# Nanobody substitutions against a putative Phytophthora alpha-glucosidase

The target is a putative alpha-glucosidase from Phytophthora.

Target sequence: MPVHMRGGTILAMHQPALTTTSARLTPFDILVALSYTGDASGELFLDDGETINPNATIVSFTASVGMFKCTAVQNHYVDAHTSLVNKVIVLGVTSSPSRVSLGFISNYDSDTQRLEIDLTSANQTIDTDFSIIWE

Starting nanobody, numbered sequentially: EVQLVESGGGLVQPGGSLRLSCAASGRTFDRLVMGWFRQAPGQEREFVALILPRSGSTDYSDSAKGRFTISRDNAKNTVYLQMNSLKPEDTGVYFCAATDDFFLEFDYWGQGTQVTVSS

Predicted complex (target, then binder):
């Protein structure tokens, strides 16, 4: 099912796997939809998915023009340490950037204003603080 | 080569405001990421704020968010730090910093300006 994404939102999604448990171990793609003012935010909640669990990890995302930031607000879910970030996709990028501070620019499409930043070589975990700057 | 000169430090009462300025000389101010750092006595230097050269996008430390505002004036080659609602724990030497390296390893530093928040 296609997902409609409002401007000003950030979603993190696991890559597909055969089981829900295995899916929690696949890398994340992070989708950033900048608003008309150039902002976005979102959160990711990670737990074992089985019960009400006060031992969860909460990750906060913020973005602005040329900047993405990930902050671990609460980091109590042990298995979050194994989840890497595969890529960050930014919608609403109006000009082609030439530099990025983490990973590398794997694609930019000016017609859709879509930027892809590949993080596969960075070994960046989702449950730690990091930022990405591009221009 | 970039040289940075801070000004605007001083003594202020808790709850007060100060505006720091940093004049940059040399070429290519419009390519520089500009930032402010501070160092309290006996502490390590800590990040306060940064501002990107083209987009003007900003980032702040947790202690600065909501109280401090970084801005830049490319026509004057100057960066500012507006500090409101100052607290005694904001006391320290404030350093302007700059880099043209996108990995945010700041290469150029000012001499620092003292900010003291005390009744």
């Amino acid at each position: 099912m296609p997902v409609h994404m409002r401007g000003g939102t950030i979603l993190a999604m696991h890559q597909p796997a055969l089981t829900t448990t295995s899916a929690r171990l696949t890398p994340f793609d992070i989708l950033v939809a900048l608003s008309y003012t150039g902002d976005a935010s979102g959160e990711l909640f990670l737990d074992d998915g089985e019960t009400i669990n006060p031992n969860a990890t909460i990750v906060s995302f913020t973005a602005s023009v040329g900047m993405f930031k990930c902050t671990a607000v609460q980091n109590h879910y042990v298995d979050a340490h194994t989840s890497l970030v595969n890529k960050v996709i930014v919608l609403g990028v109006t000009s082609s950037p030439s530099r990025v501070s983490l990973g590398f620019i794997s694609n930019y499409d000016s017609d859709t204003q879509r930027l892809e930043i590949d993080l596969t070589s960075a070994n960046q975990t989702i449950d730690t603080d990091f930022s990405i700057i591009w221009e | 080569e970039v040289q940075l000169v801070e000004s605007g430090g001083g003594l202020v009462q808790p709850g007060g405001s100060l505006r720091l300025s940093c004049a940059a000389s040399g070429r290519t101010f419009d390519r520089l990421v500009m930032g402010w750092f501070r160092q309290a006595p006996g502490q390590e230097r800590e990040f306060v704020a940064l501002i990107l050269p083209r987009s003007g996008s900003t980032d702040y430390s947790d202690s600065a968010k909501g109280r401090f505002t970084i801005s830049r004036d490319n026509a004057k080659n100057t960066v500012y730090l507006q500090m409101n609602s100052l607290k005694p724990e904001d006391t320290g030497v404030y350093f302007c910093a700059a880099t043209d390296d996108f990995f945010l390893e700041f290469d150029y530093w000012g001499q620092g300006t003292q900010v003291t928040v005390s009744s």

All structures and outcomes here are computed predictions, and none is a measurement.

## Phe103Asn

In the starting binder, Phe103 of CDR3 rests against target Ser101. With asparagine there, the predicted effect is positive, and the variant becomes the incumbent. Asn103 makes no stable target contact, so contacts do not explain the gain.

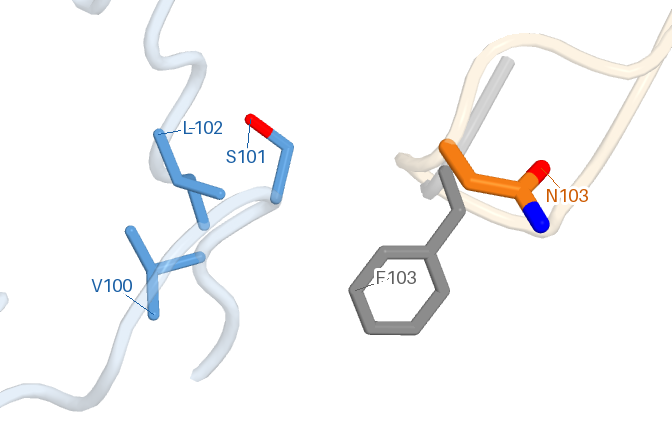
Phe103Asn, with the old side chain gray, the new one orange, and target Val100, Ser101 and Leu102 blue. Each close-up shows one of several predicted models, with close polar atoms joined by dashes; only those that persist from model to model count as bonds in the text.

## Ser55Lys and Asp59Ile

In CDR2, Ser55 hydrogen-bonds to the target's Val65 backbone and Glu135, while Asp59 touches target Met67 and forms a salt bridge with Lys69. The variant scores far below the incumbent, with no reliable binding pose. Crowding by lysine and loss of the charge pair could each contribute.

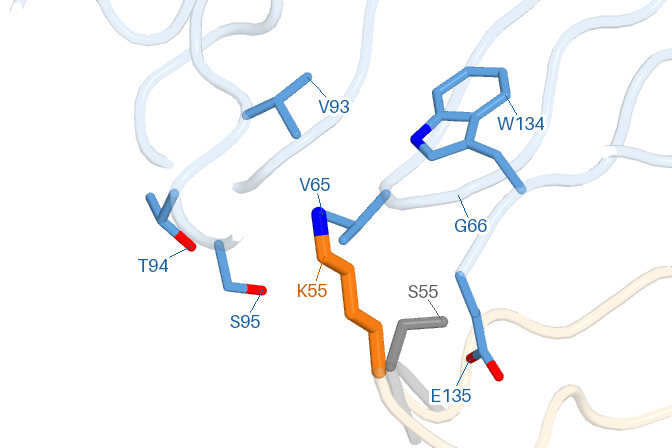
Ser55Lys overlaid on the earlier pose, near target Val65, Gly66 and Glu135.

## Arg31Pro, Ser55Gly and Asp100Asn

Arg31 (CDR1) and Asp100 (CDR3) hydrogen-bond through their backbones to target Arg99, and Ser55 bonds to target Val65 and Glu135. The predicted effect is strongly negative, and the binder's placement becomes uncertain. Glycine lacks serine's hydroxyl and proline restricts the backbone, but the three effects cannot be separated.

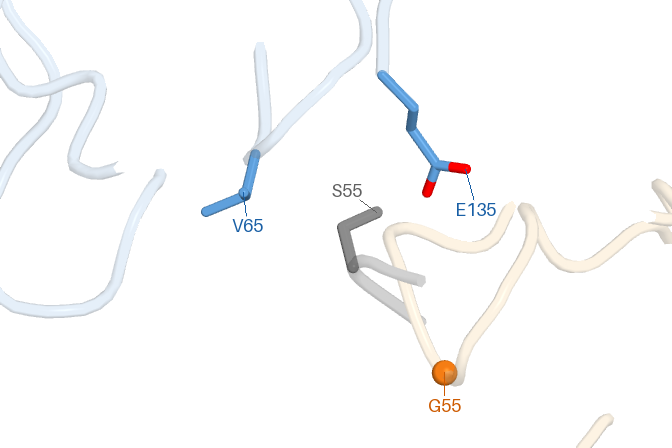
Ser55Gly overlaid on the earlier pose, with target Val65 and Glu135.

## Leu50Val and Ser55Lys

Leu50 of CDR2 only grazes target Met67, whereas Ser55 sits against target Val65. The modelled interaction gets much weaker, and no dependable pose emerges. Both variants containing Lys55 fare badly, suggesting that a long, charged chain cannot replace this small hydrogen-bond donor.

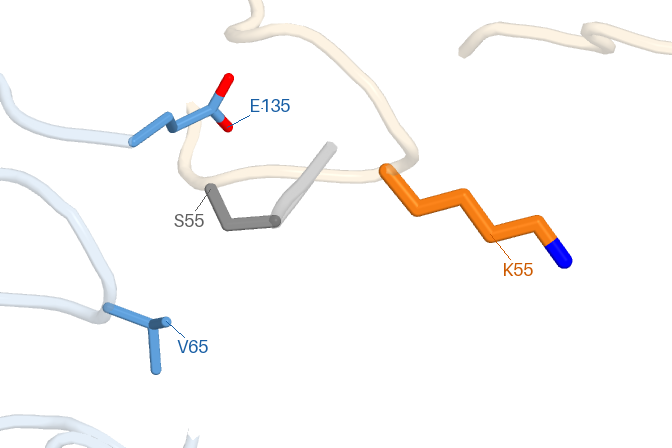
Ser55Lys in the earlier pose, beside target Val65 and Glu135.

## Leu52Pro and Phe102Asn

Leu52 (CDR2) lies against target Gly66, Met67, Ile133 and Glu135, while Phe102 (CDR3) covers target Arg99 to Ser101 and Ile133 to Glu135. This pair scores far below the incumbent. The complex cannot be modelled confidently, plausibly because both substitutions remove nonpolar surface around target Ile133.

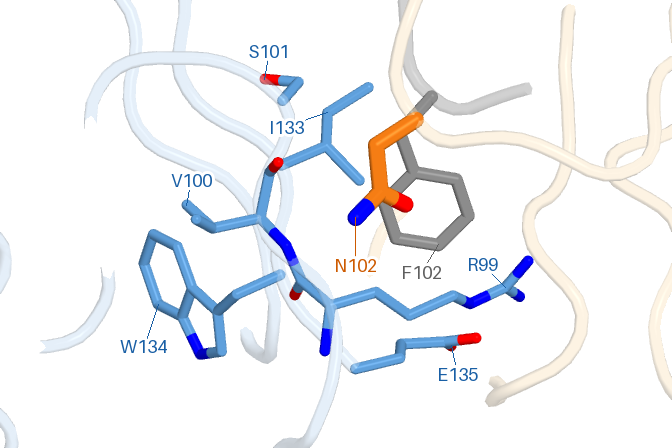
Phe102Asn overlaid on the earlier pose, near target Arg99, Val100 and Ile133.

## Leu50Phe, Asp59Phe and Asp100Ser

Binder residues Leu50, Asp59 and Asp100 respectively graze target Met67, pair with Lys69 and bond to Arg99. The predicted effect is negative. Phe50 reaches target Ile133, Phe59 meets target Gly66 and Met67, and Ser100 keeps the backbone bond. However, the salt bridge disappears and Leu52 loses target Gly66 and Met67, so the rings may displace better contacts than they add.

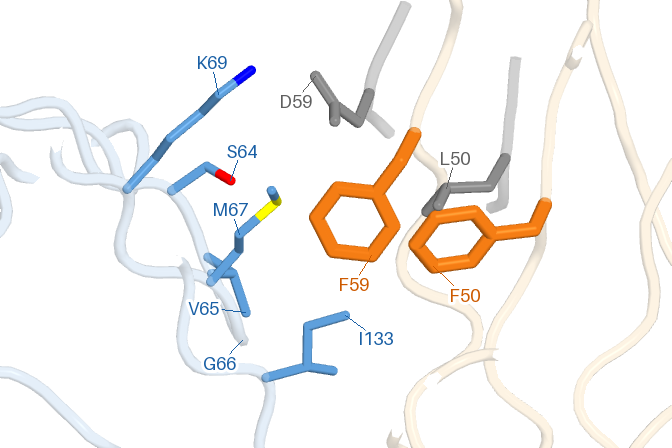
Asp59Phe and Leu50Phe, with target Gly66, Met67, Lys69 and Ile133.

## Asp100Tyr

Asp100 contacts target Arg99 through a backbone hydrogen bond. With tyrosine as the only change, the modelled interaction gets much weaker. No reliable pose remains. Since serine preserves that bond, the bulky ring may disturb CDR3, and losing a negative charge near the arginine may add to the cost.

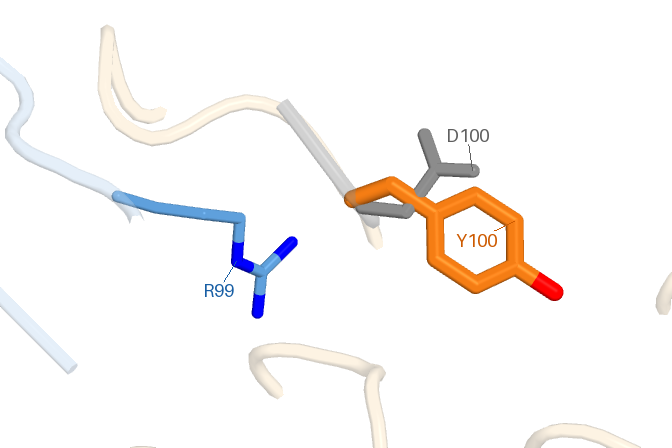
Asp100Tyr placed in the earlier pose, with target Arg99.

## Ser57Arg and Phe102Tyr

Ser57 of CDR2 hydrogen-bonds to the target's Val65 backbone, and Phe102 spans the target strands carrying Val100 and Ile133. The variant scores far below the incumbent, with an uncertain pose. Either enlarged side chain could overfill its site.

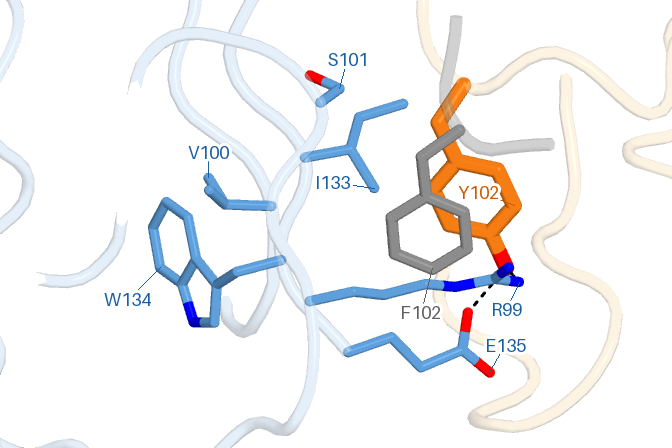
Phe102Tyr, with target Arg99 to Ser101 and Ile133 to Glu135.

## Asp59Tyr and Phe102Ala

Asp59 pairs with target Lys69, and Phe102 lies across target Val100, Ile133 and their neighbours. Replacing both has a strongly negative predicted effect. The binder finds no convincing placement, perhaps because tyrosine cannot form the salt bridge and alanine is too short to cover the strands.

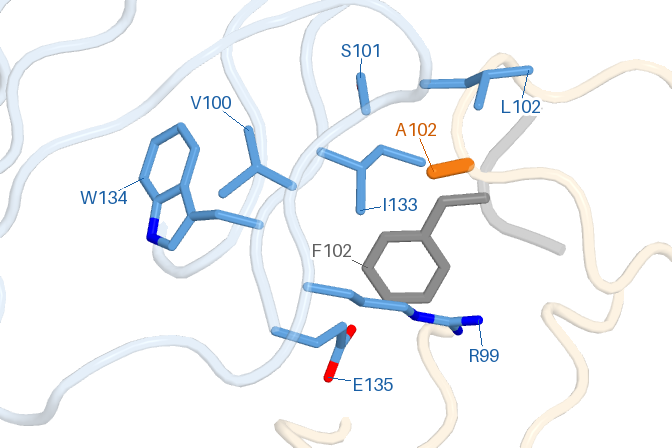
Phe102Ala, near target Arg99, Val100, Ile133 and Trp134.

## Arg54Lys and Phe102Leu

Arg54 of CDR2 touches target Glu135 and bonds to it through its own backbone, while Phe102 covers the patch around target Ile133. The variant scores above the incumbent and replaces it. Lys54 keeps the same contacts, and the binder's Leu102 retains target Arg99, Val100, Ser101 and Ile133 but gives up Trp134 and Glu135. An aromatic ring thus appears unnecessary here, although neither substitution can be credited alone.

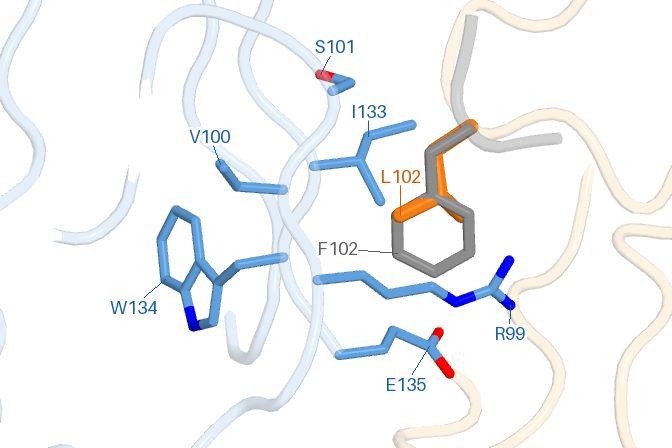
Phe102Leu, with target Arg99 to Ser101 and Ile133 to Glu135.

## Leu50Gln and Leu104Asp

Leu50 brushes target Met67, and Leu104 of CDR3 rests on target Ile133. The modelled interaction becomes much weaker. Gln50 makes only marginal contacts, Asp104 has no stable partner, and Ser57 loses a hydrogen bond to target Ser64, although Arg31 gains packing against target Arg99. A likely cost is putting a carboxylate where leucine met a nonpolar side chain.

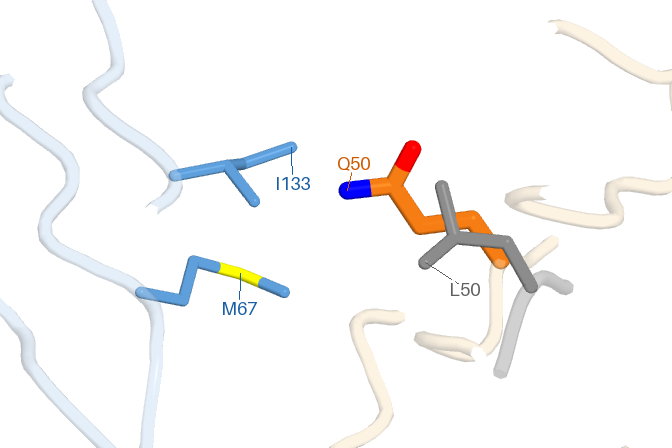
Leu50Gln, with target Met67 and Ile133.

## Leu52His and Pro53His

Leu52 contacts target Gly66, Met67 and Ile133, and its CDR2 neighbour Pro53 touches target Glu135. The predicted effect is strongly negative, leaving no trustworthy pose. Polar rings may fit poorly beside this nonpolar patch, and removing proline may also loosen the loop.

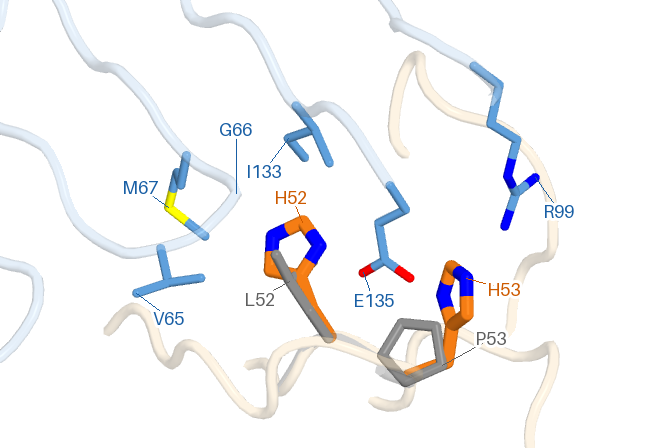
Leu52His and Pro53His overlaid on the earlier pose, near target Met67, Ile133 and Glu135.

## Ser55Val and Thr58Leu

In CDR2, Ser55 bonds to the target's Val65 backbone, while Thr58 skims target Met67. The variant scores far below the incumbent. Val55 holds no stable contact, and Leu58 only grazes target Ser64. Hydrogen bonds from Lys54 to target Glu135 and from Ser57 to target Ser64 also vanish, suggesting that Ser55 helps seat the whole loop.

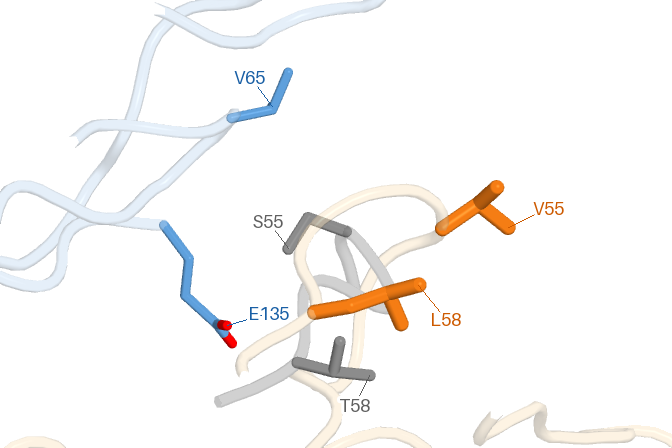
Ser55Val and Thr58Leu, with target Val65 and Glu135.

## Leu32Tyr and Pro53Ser

Leu32 of CDR1 has no lasting target contact, and Pro53 leans on target Glu135. The predicted effect is roughly neutral, so the incumbent stays. Tyr32 also lacks a partner. Ser53 gains a hydrogen bond to target Glu135 as Lys54 loses its own, an exchange that may cancel out.

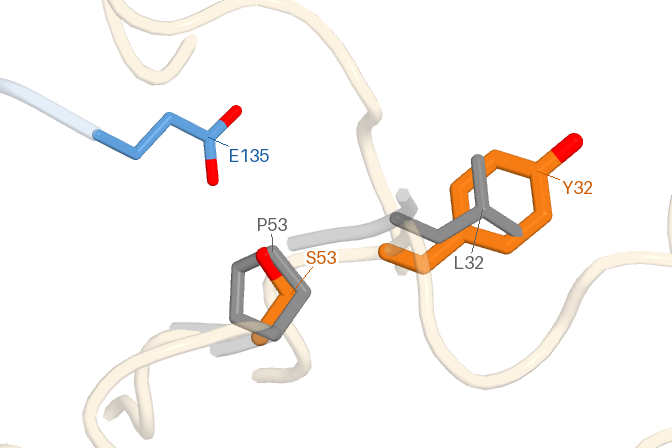
Pro53Ser and Leu32Tyr, with target Glu135.

## Leu50Gly, Ser55Thr and Leu102Tyr

The binder's Leu50, Ser55 and Leu102 respectively brush target Met67, bond to Val65 and cover the Ile133 patch. The modelled interaction gets much weaker, and the pose is unresolved. Threonine keeps a hydroxyl but adds a branch, tyrosine adds bulk and polarity, and glycine adds flexibility. Any of these could be responsible.

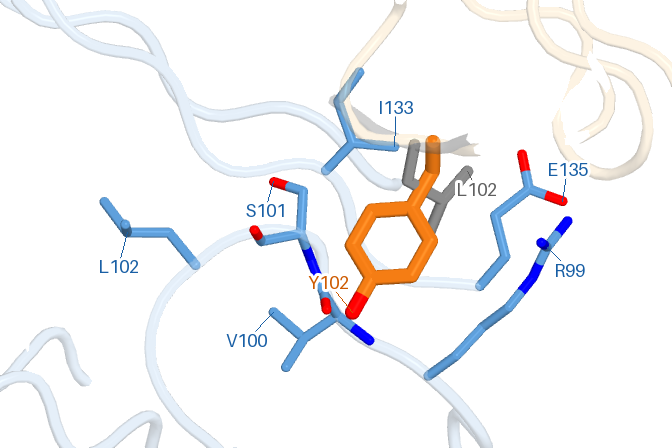
Leu102Tyr overlaid on the earlier pose, near target Arg99, Val100 and Ile133.

## Arg31Glu, Pro53Ser and Phe106Tyr

Arg31 holds a positive charge near target Arg99, Pro53 touches target Glu135, and Phe106 of CDR3 has no stable target contact. The predicted effect is positive, and all three substitutions are carried forward. Ser53 again bonds to target Glu135 in place of Lys54, while Glu31 and Tyr106 make no lasting contact. Because the earlier Pro53Ser variant is neutral, relief of charge repulsion at position 31 is a plausible cause, though it is not isolated.

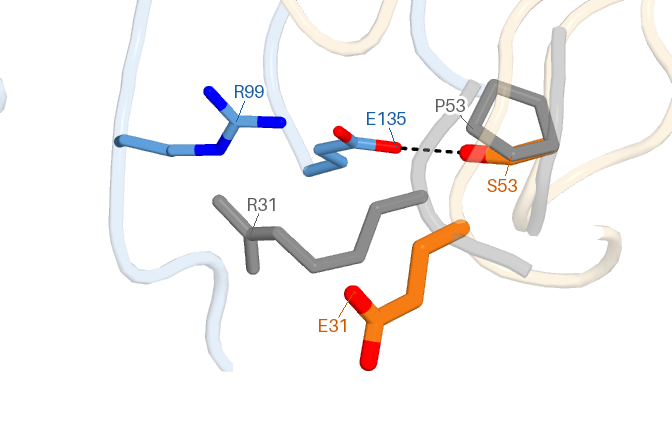
Pro53Ser and Arg31Glu, with target Arg99 and Glu135.

## Val33Ile and Glu105Asn

Neither Val33 (CDR1) nor Glu105 (CDR3) consistently touches the target. The variant scores above the incumbent and succeeds it. Ile33 and Asn105 likewise lack stable target partners, so the contacts leave this gain unexplained.

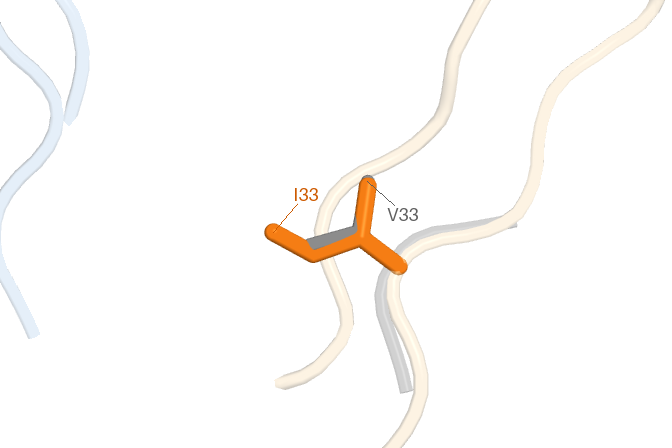
Val33Ile, with no target residue close enough to be drawn.

## The final design and what the predictions favor

The best design carries Arg31Glu, Val33Ile, Pro53Ser, Arg54Lys, Phe102Leu, Phe103Asn, Glu105Asn and Phe106Tyr. It scores far above the start, with a confidently predicted interface.

Final sequence: EVQLVESGGGLVQPGGSLRLSCAASGRTFDELIMGWFRQAPGQEREFVALILSKSGSTDYSDSAKGRFTISRDNAKNTVYLQMNSLKPEDTGVYFCAATDDLNLNYDYWGQGTQVTVSS

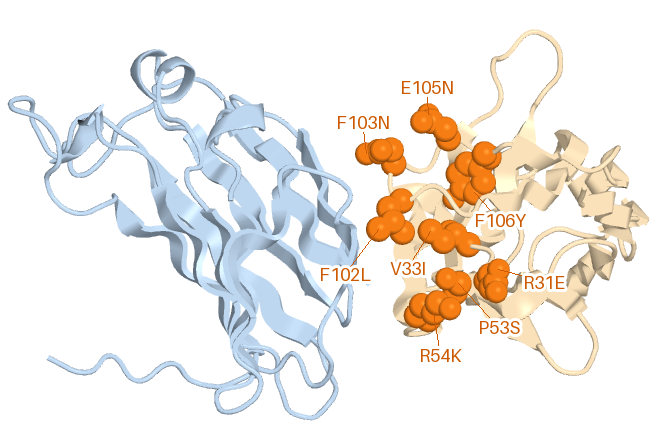
The final complex, with the target pale blue, the binder pale orange and side chains that differ from the start as orange spheres.

The predictions favor a nonpolar centre, with binder leucines 52, 102 and 104 converging on target Ile133. Around it they favor small hydroxyl side chains at 55 and 57 for the target's Val65 backbone, aspartate at 59 for target Lys69, and a compact residue at 100, preferably aspartate, whose backbone meets target Arg99. Beside target Glu135, position 53 accepts proline or serine, and 54 accepts arginine or lysine. Gains mostly accompany changes outside these contacts, including removal of the positive charge at 31.

The predictions disfavor replacing Ser55, putting polar or charged groups in the leucine cluster, shrinking 102 to alanine, breaking the salt bridge and adding a ring at 100. Only the last is tested alone, so the others remain inferences from combined substitutions.